# Contact chemistry in a modelled minibinder against a tail assembly chaperone

The binder covers a mostly helical surface of the tail assembly chaperone E/41/14-like protein, a bacterial protein that may be shown here as a single domain. Everything below is in silico: the structures and the affinities are a model's predictions about the interface, not measurements.

Target sequence: MSSASTQPLPIVTSIDLLFPLDNGITKLVMRRPKVRDLRAADKIKGGPAEVEVSMFSNLCEVSPDDIDSMDMADYGELQKTYASFLSPRKKTSKSAASS

Starting binder sequence: SEEELREQEELMEILIRIVKRYFRGYKKALAENGNENSPAVQFVRRQLEPVFNFSKSYFEEYGEGFPKAEYFRKILEEVEKALQ

The predicted pose of the binder on its target:
């Protein structure tokens, strides 16, 4: 079989922090969300900010307090990274296998 | 496959709930601040918009045959109009 479609998609993205966290962290690595991450987010009680902080905490594997302590510019980079993972540009979404 | 269909429907159900929660937060922020340009409204808009865009695209691809398709479509239309 052809190996042409084995090119891996990016599964993580590294974010270099402009402002290191109090515990010395200078870089976060966000993994792509899976259905289980959205299912977990769905179960979180609270408003949108609480849901998003908890979700980023899981995707970056740091504590919610670490996310809460971020400079807003760095937090914005997490939002951009997360948004990029949700991009609808994947070509495979039209595959004939969808029926 | 039927398993893929069930997974697609589960994700659409989750997306309905998350979009509604974020949209509720957006509407609350707008009502409390009276101004779309306020930082509080813009913060919630940045939370809502990516999930909305994903949900709209996902619904366009997989929404045919979804039991709650009309409900989801109306939610997405309402959010889209609010974000214009």
């Amino acid at each position: 079989m052809s190996s042409a479609s084995t090119q891996p998609l990016p599964i993580v993205t590294s974010i270099d922090l402009l402002f290191p966290l109090d515990n010395g962290i200078t870089k976060l690595v966000m993994r792509r969300p899976k259905v289980r991450d959205l299912r977990a987010a769905d179960k979180i009680k609270g408003g949108p900010a609480e849901v998003e902080v908890s979700m980023f905490s899981n995707l970056c594997e740091v504590s919610p307090d670490d996310i809460d302590s971020m400079d807003m510019a760095d937090y914005g980079e997490l939002q951009k990274t997360y948004a990029s993972f949700l991009s609808p540009r994947k070509k495979t979404s039209k595959s004939a296998a969808s029926s | 496959s039927e398993e893929e269909l069930r997974e697609q429907e589960e994700l659409m159900e989750i997306l309905i709930r998350i979009v509604k929660r974020y949209f509720r937060g957006y509407k609350k922020a707008l009502a409390e601040n009276g101004n779309e340009n306020s930082p509080a409204v813009q913060f919630v808009r940045r939370q809502l918009e990516p999930v909305f865009n994903f949900s709209k695209s996902y619904f366009e691809e997989y929404g045919e045959g979804f039991p709650k398709a009309e409900y989801f479509r109306k939610i997405l239309e309402e959010v889209e109009k609010a974000l214009q």

The target surface has three parts. The first is a helix carrying V35, L38, R39, A41 and D42, which offers a greasy strip edged by charge. Next comes a loop through I44, G46 and G47, where backbone groups are exposed, leading into a helix with P48, V51 and E52. The third part is a helical stretch from M72 through Y75, Q79 and A83 to L86, with P88 just beyond it. The 84-residue minibinder meets this surface with two helices. In helix 1, E10 pairs with R39, I14 and I18 cover L38, R17 pairs with D42, R21 reaches the loop, and Y22 lies on P48 and V51. In helix 2, F43 sits against M72 and Y75, R46 and Q47 add polar contacts, and P50, F54 and S57 run along A83, L86 and P88. Each variant below is compared with the template, meaning the best design so far.

1. The edit is R21K, in binder helix 1. In the template, the R21 side chain hydrogen-bonds to the backbone of target residues D42 and I44 and rests on V51. Predicted affinity increases by a large margin, and K21 enters the template. The lysine side chain hydrogen-bonds to the backbone of I44 and G46 and lies against G47, P48 and V51. Both residues are positively charged, so the gain probably comes from shape: lysine's slimmer end may suit the glycine loop better.

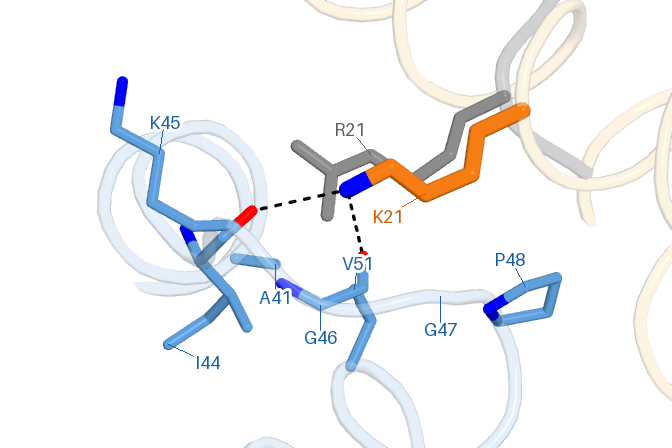
Close-up of R21K, with the old side chain in gray, the new one in orange and target residues including I44, G46, G47, P48 and V51 in blue. The close-ups each come from a single predicted structure, whose polar contacts are dashed; the description keeps to bonds found in a majority of the models.

2. This variant joins E10K/K21A, both in helix 1. E10 forms a salt bridge with target R39, while K21 makes the loop contacts just described. The model predicts a large decrease in affinity, so the template stands. Neither new residue has a placement reliable enough to read contacts from. K10 would put positive charge near the positive R39, and A21 is too short to replace the lysine's reach; either could plausibly contribute, but the pair cannot be separated here.

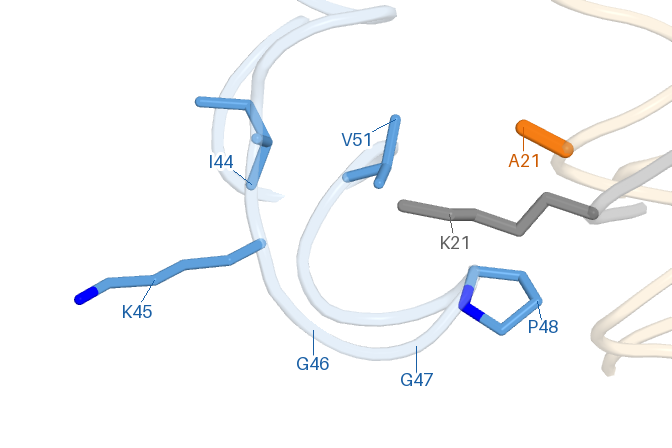
Close-up of K21A beside target residues I44, G46, G47, P48 and V51.

3. The edits are I14Y/F54E, one in each binder helix. I14 covers L38, R39 and D42 on the target's first helix, and F54 covers L86 at the far end of the site. With both changed, predicted affinity decreases greatly, and neither edit is kept. The modelled complex is too uncertain to show where Y14 or E54 would settle. A likely contributor is E54, which brings negative charge to a spot where the template offers an aromatic ring to a leucine, though the share owed to I14Y remains unknown.

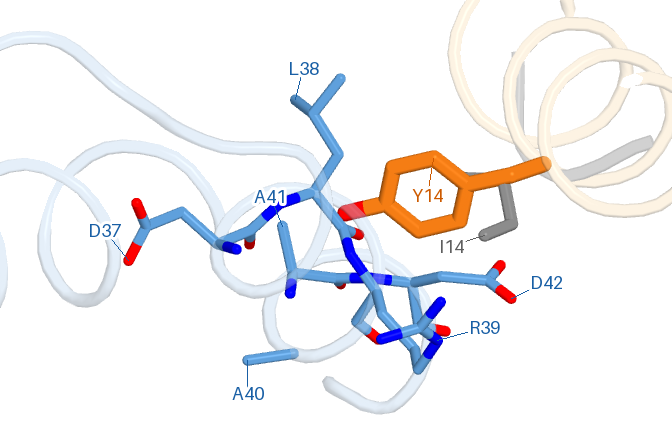
Close-up of I14Y, the variant laid onto the earlier design's pose, near target residues L38, R39 and D42.

4. F54L tests the same helix 2 position with a single edit. F54 packs against target L86, and leucine keeps the site nonpolar while removing the ring. Predicted affinity decreases, so F54 stays in the template. L54 still touches L86, which means the list of contacts does not account for the drop. Leucine offers less surface than phenylalanine, and that may be the cost.

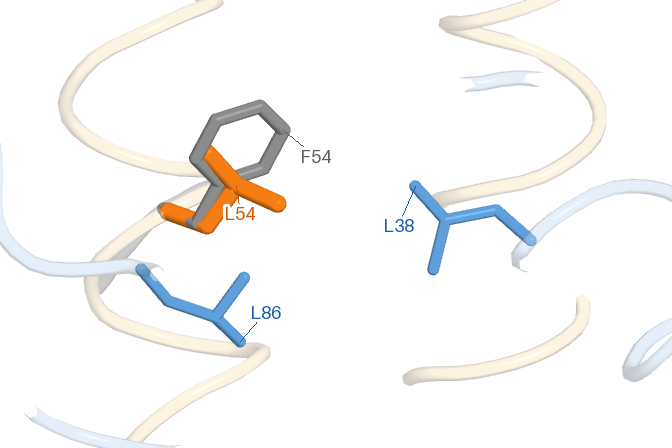
Close-up of F54L with target residues L38 and L86.

5. The edit is E10Q, at the helix 1 position that pairs with target R39. Glutamine has nearly the shape of glutamate but no charge. The template is retained, as predicted affinity decreases. Q10 makes only slight contact with R39, and the salt bridge is gone. Because size hardly changes, the missing negative charge is the probable reason.

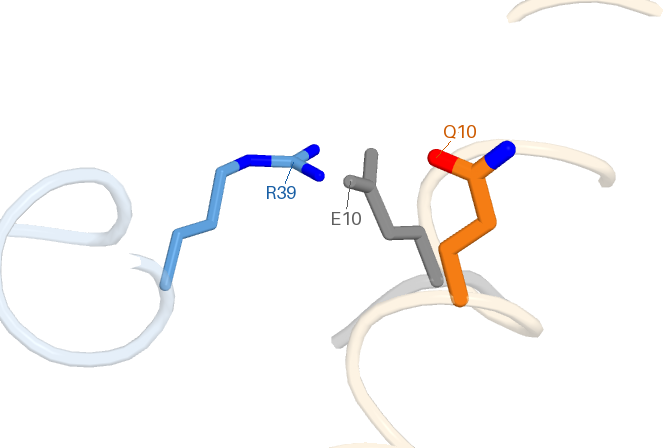
Close-up of E10Q facing target residue R39.

6. L11A shortens a helix 1 residue that only grazes V35 and L38 on the target. Here the model predicts a large decrease in affinity, and L11 is kept. A11 has no lasting contact with the target, while the neighboring binder residue L15 gains one with L38. Such a small change at the interface does not explain so large a loss. The contacts leave the cause open.

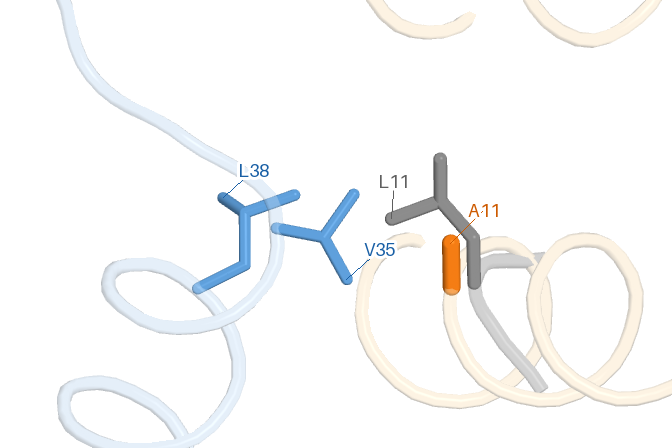
Close-up of L11A with target residues V35 and L38.

7. The edit is F43L, in helix 2. F43 packs against M72, Y75 and Q79 on the target. Predicted affinity increases, and L43 joins K21 in the template. L43 keeps its contact with Y75, and its own backbone now hydrogen-bonds to Q79. Nearby, I18 gains contact with D42, while the Q47 side chain trades a hydrogen bond with E52 for one to the backbone of P48. The smaller nonpolar side chain may simply fit this patch better than the bulky ring.

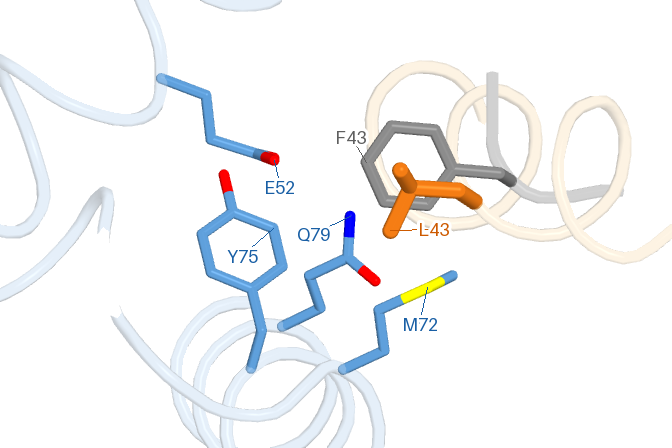
Close-up of F43L among target residues E52, M72, Y75 and Q79.

8. This variant combines Y22E/S57R. Y22, in helix 1, lies on target residues P48 and V51; S57, in helix 2, sits against P88. Together the edits bring a large decrease in predicted affinity, and the template is unchanged. No dependable contacts can be assigned to E22 or R57. Placing a charged glutamate where an aromatic ring met P48 and V51 is a plausible source of trouble, but the effect of S57R cannot be told apart from it.

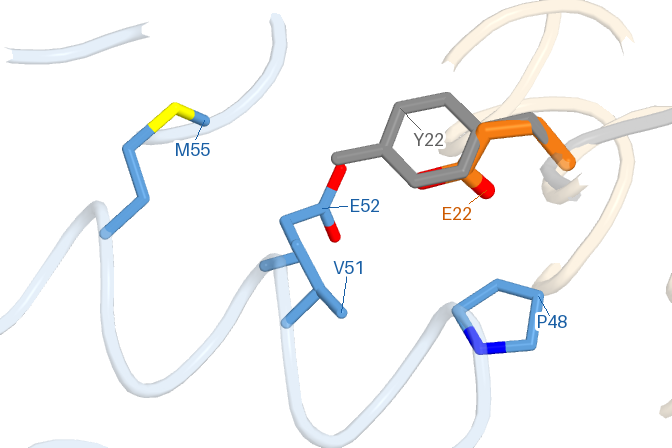
Close-up of Y22E near target residues P48, V51, E52 and M55.

9. Y22F removes only the hydroxyl group from that same tyrosine, which packs on P48 and V51. Predicted affinity decreases, so Y22 remains. F22 holds the same target contacts, but the neighboring Q47 loses its hydrogen bond to the backbone of P48. That lost polar contact may explain the decline, since the ring itself is still in place.

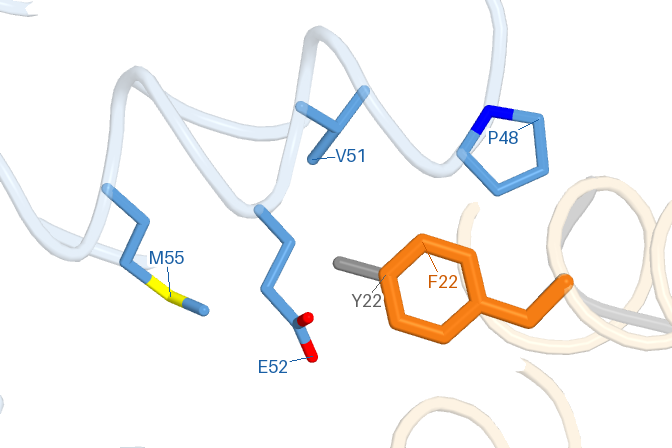
Close-up of Y22F near target residues P48, V51, E52 and M55.

10. The next variant pairs I18L/Y22F, both in helix 1. I18 packs on L38 and D42 of the target, and Y22 on P48 and V51. The pair is not carried forward: its predicted affinity decreases. L18 keeps the old contacts and adds A41, and F22 holds P48 and V51, yet K21 loses its contact with P48 and Q47 again loses its hydrogen bond to that residue's backbone. Since Y22F alone also lowers the prediction, the decline may owe much to it, and I18L shows no sign of rescuing it.

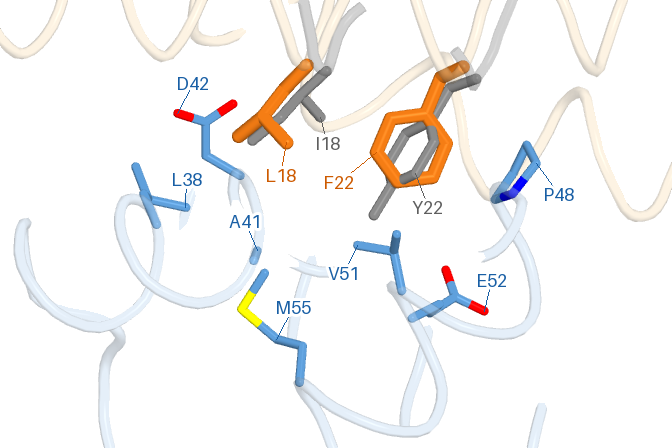
Close-up of I18L and Y22F with target residues L38, A41, D42, P48, V51 and E52.

11. N53L replaces a polar helix 2 residue that scarcely reaches target P88. Predicted affinity is essentially unchanged, and N53 is retained. L53 forms no lasting contact with the target. With so little interaction before or after the edit, a neutral result is unsurprising.

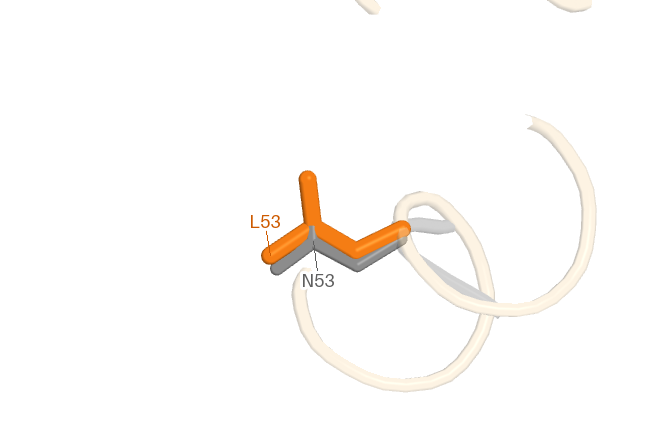
Close-up of N53L, where no target residue lies close enough to be drawn.

12. The edit is I14N, which returns to the helix 1 isoleucine resting on L38, R39 and D42. A large decrease in predicted affinity follows, and I14 stays. The model gives no placement for N14 that can be trusted. Asparagine is polar and poorly suited to covering L38, so losing a greasy contact at this position is the likely problem.

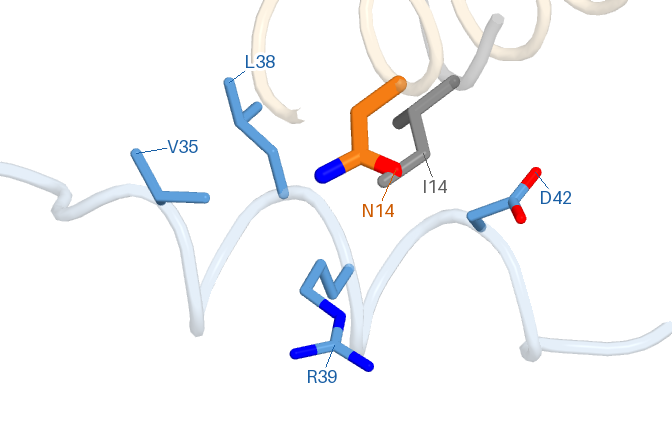
Close-up of I14N with target residues V35, L38, R39 and D42.

13. This variant joins R17K/K21Y in helix 1. R17 packs against target D42 and forms a salt bridge with it; the K21 side chain hydrogen-bonds to the backbone of I44 and G46 and touches P48 and V51. Predicted affinity decreases by a large margin, leaving both template residues in place. Neither K17 nor Y21 can be positioned with any certainty. R17K preserves the positive charge, whereas K21Y removes one beside the loop, so the tyrosine is the more suspect edit, though this pair does not prove it.

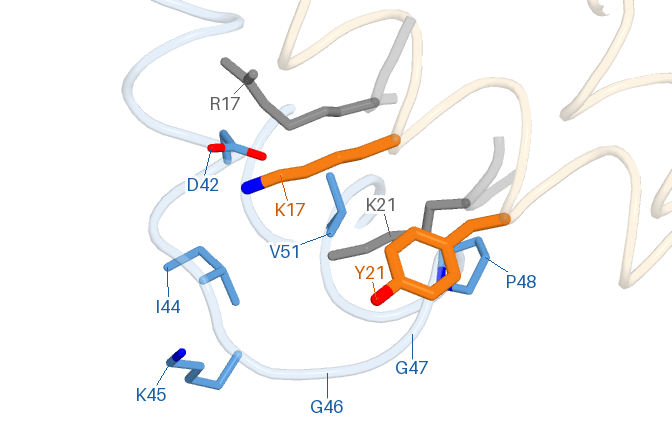
Close-up of K21Y and R17K with target residues D42, I44, G46, G47, P48 and V51.

14. E4S changes a residue near the start of helix 1 that has no lasting target contact. The model sees almost no difference in affinity, and the template keeps E4. S4 also makes no lasting contact. Elsewhere, L11 loses contact with V35 and I18 loses contact with D42, but these shifts leave little mark on the prediction. Position 4 appears to lie outside the working interface.

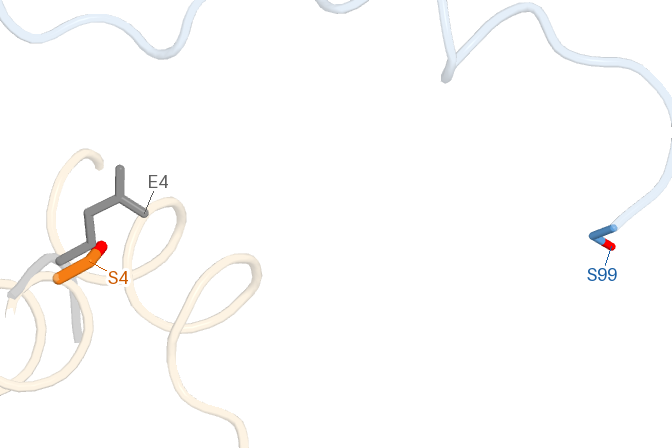
Close-up of E4S with target residue S99.

15. The edits are K21Y/E61L. K21 makes its usual contacts with the loop and with P48 and V51, while E61, in helix 2, has no steady partner on the target. Predicted affinity decreases greatly, and the template holds. Y21 and L61 both lack a trustworthy placement. K21Y has now accompanied a large loss with two different partners, which makes it a probable contributor; tyrosine lacks the positive, flexible chain that reaches the loop backbone.

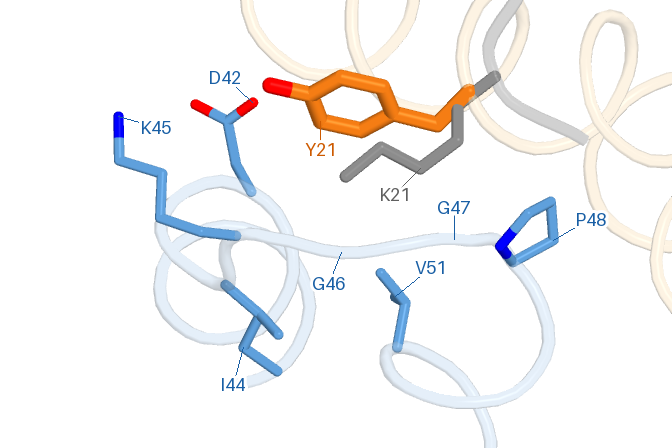
Close-up of K21Y with target residues D42, I44, G46, G47, P48 and V51.

16. This variant combines Y22F/Q47G, across the two binder helices. Y22 packs on P48 and V51; Q47 packs on P48 and E52 and hydrogen-bonds to the backbone of P48. Predicted affinity increases, and both edits enter the template. F22 now reaches E52 as well as P48 and V51, G47 makes only slight contact with E52 and Q79, and K21 exchanges P48 for G47 of the target. Y22F alone lowered the prediction, so the gain depends on Q47G, perhaps because removing that side chain gives the ring more room. Q47G has not been tested by itself.

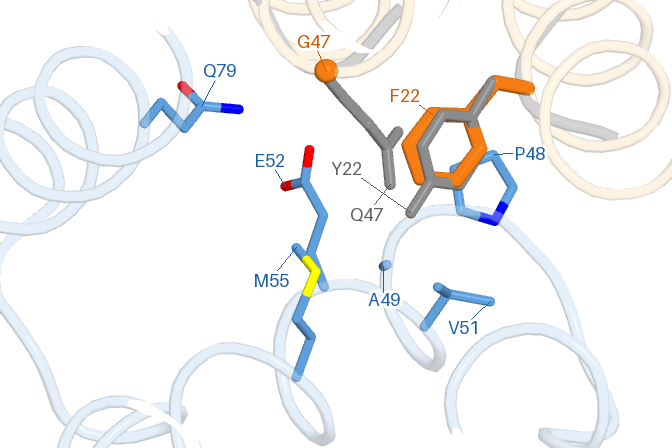
Close-up of Y22F and Q47G among target residues P48, V51, E52 and Q79.

17. R46Y alters a helix 2 arginine that hydrogen-bonds to target Q79. The edit is set aside, because predicted affinity decreases. Y46 makes only faint contact with Q79, and the hydrogen bond is absent. Losing that polar link is the simplest explanation, and the added ring finds no new partner to make up for it.

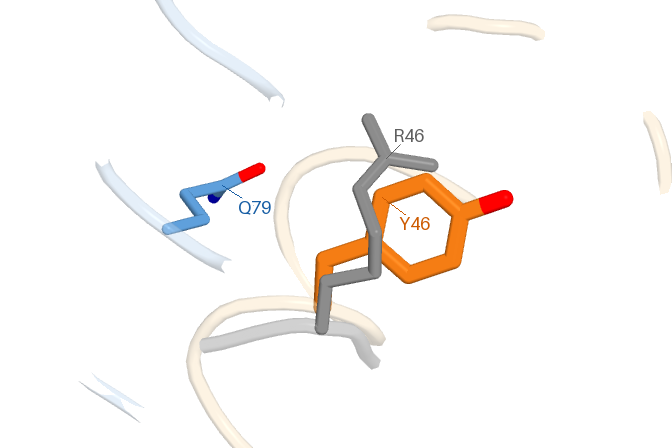
Close-up of R46Y beside target residue Q79.

18. The edits are F22I/L43N. F22 packs on P48, V51 and E52, while L43 packs on M72 and Y75 and hydrogen-bonds to Q79 through its own backbone. Predicted affinity decreases by a large margin, and neither edit is adopted. I22 retains only P48. N43 hydrogen-bonds to Q79 but gives up M72 and Y75, and R46 shifts onto Q79. The loss of nonpolar contact on both helices probably matters, without showing which edit costs more.

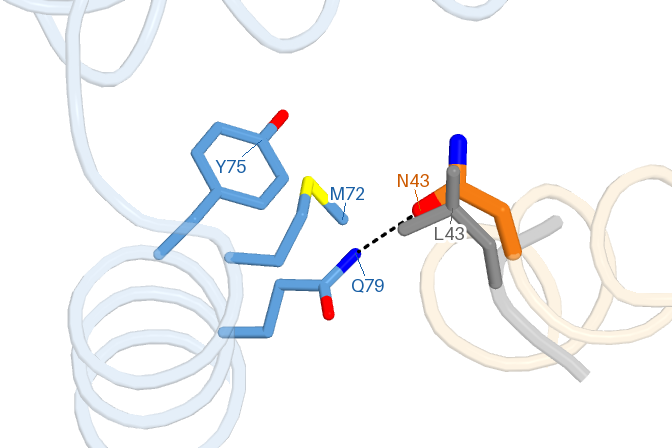
Close-up of L43N with target residues M72, Y75 and Q79.

The best design overall is the template from variant 16, which carries R21K, Y22F, F43L and Q47G. Its predicted affinity is far above that of the starting binder, and its modelled interface is well defined.

Final binder sequence: SEEELREQEELMEILIRIVKKFFRGYKKALAENGNENSPAVQLVRRGLEPVFNFSKSYFEEYGEGFPKAEYFRKILEEVEKALQ

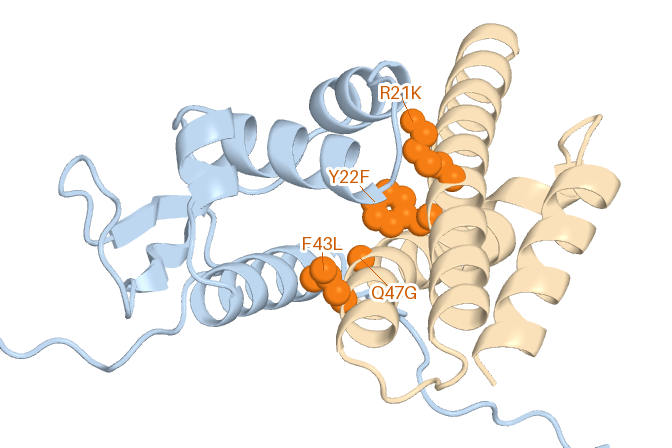
The whole final complex, target in pale blue and binder in pale orange, with the side chains that differ from the start shown as orange spheres.

## What this target wants from a binder

The predictions favor a first helix that alternates grease and charge. Position 14 should be nonpolar to cover L38; asparagine there is strongly disfavored. Position 10 should be negative to pair with R39, and R17 is worth keeping opposite D42, although its replacement was tested only alongside K21Y. Position 21 favors lysine, clearly over arginine, to reach the backbone of I44 and G46. Alanine and tyrosine appeared there only in combinations, all with large predicted losses. L11 should also stay, even though its contacts do not show why.

Position 22 calls for an aromatic residue over P48 and V51. Tyrosine is preferred while Q47 is present, and phenylalanine works when position 47 is glycine. On the second helix, position 43 favors leucine over phenylalanine against M72 and Y75, and asparagine looks unpromising, though it was tried only with F22I. R46 is favored for its hydrogen bond to Q79, and phenylalanine is favored at position 54 against L86. Positions 4 and 53 tolerate the changes tried and offer little leverage.

The main things to avoid are polar or charged side chains against the greasy patches, and the loss of charge opposite R39 or beside the glycine loop. The warnings about charge at positions 22 and 54 remain tentative, because each of those edits came with another.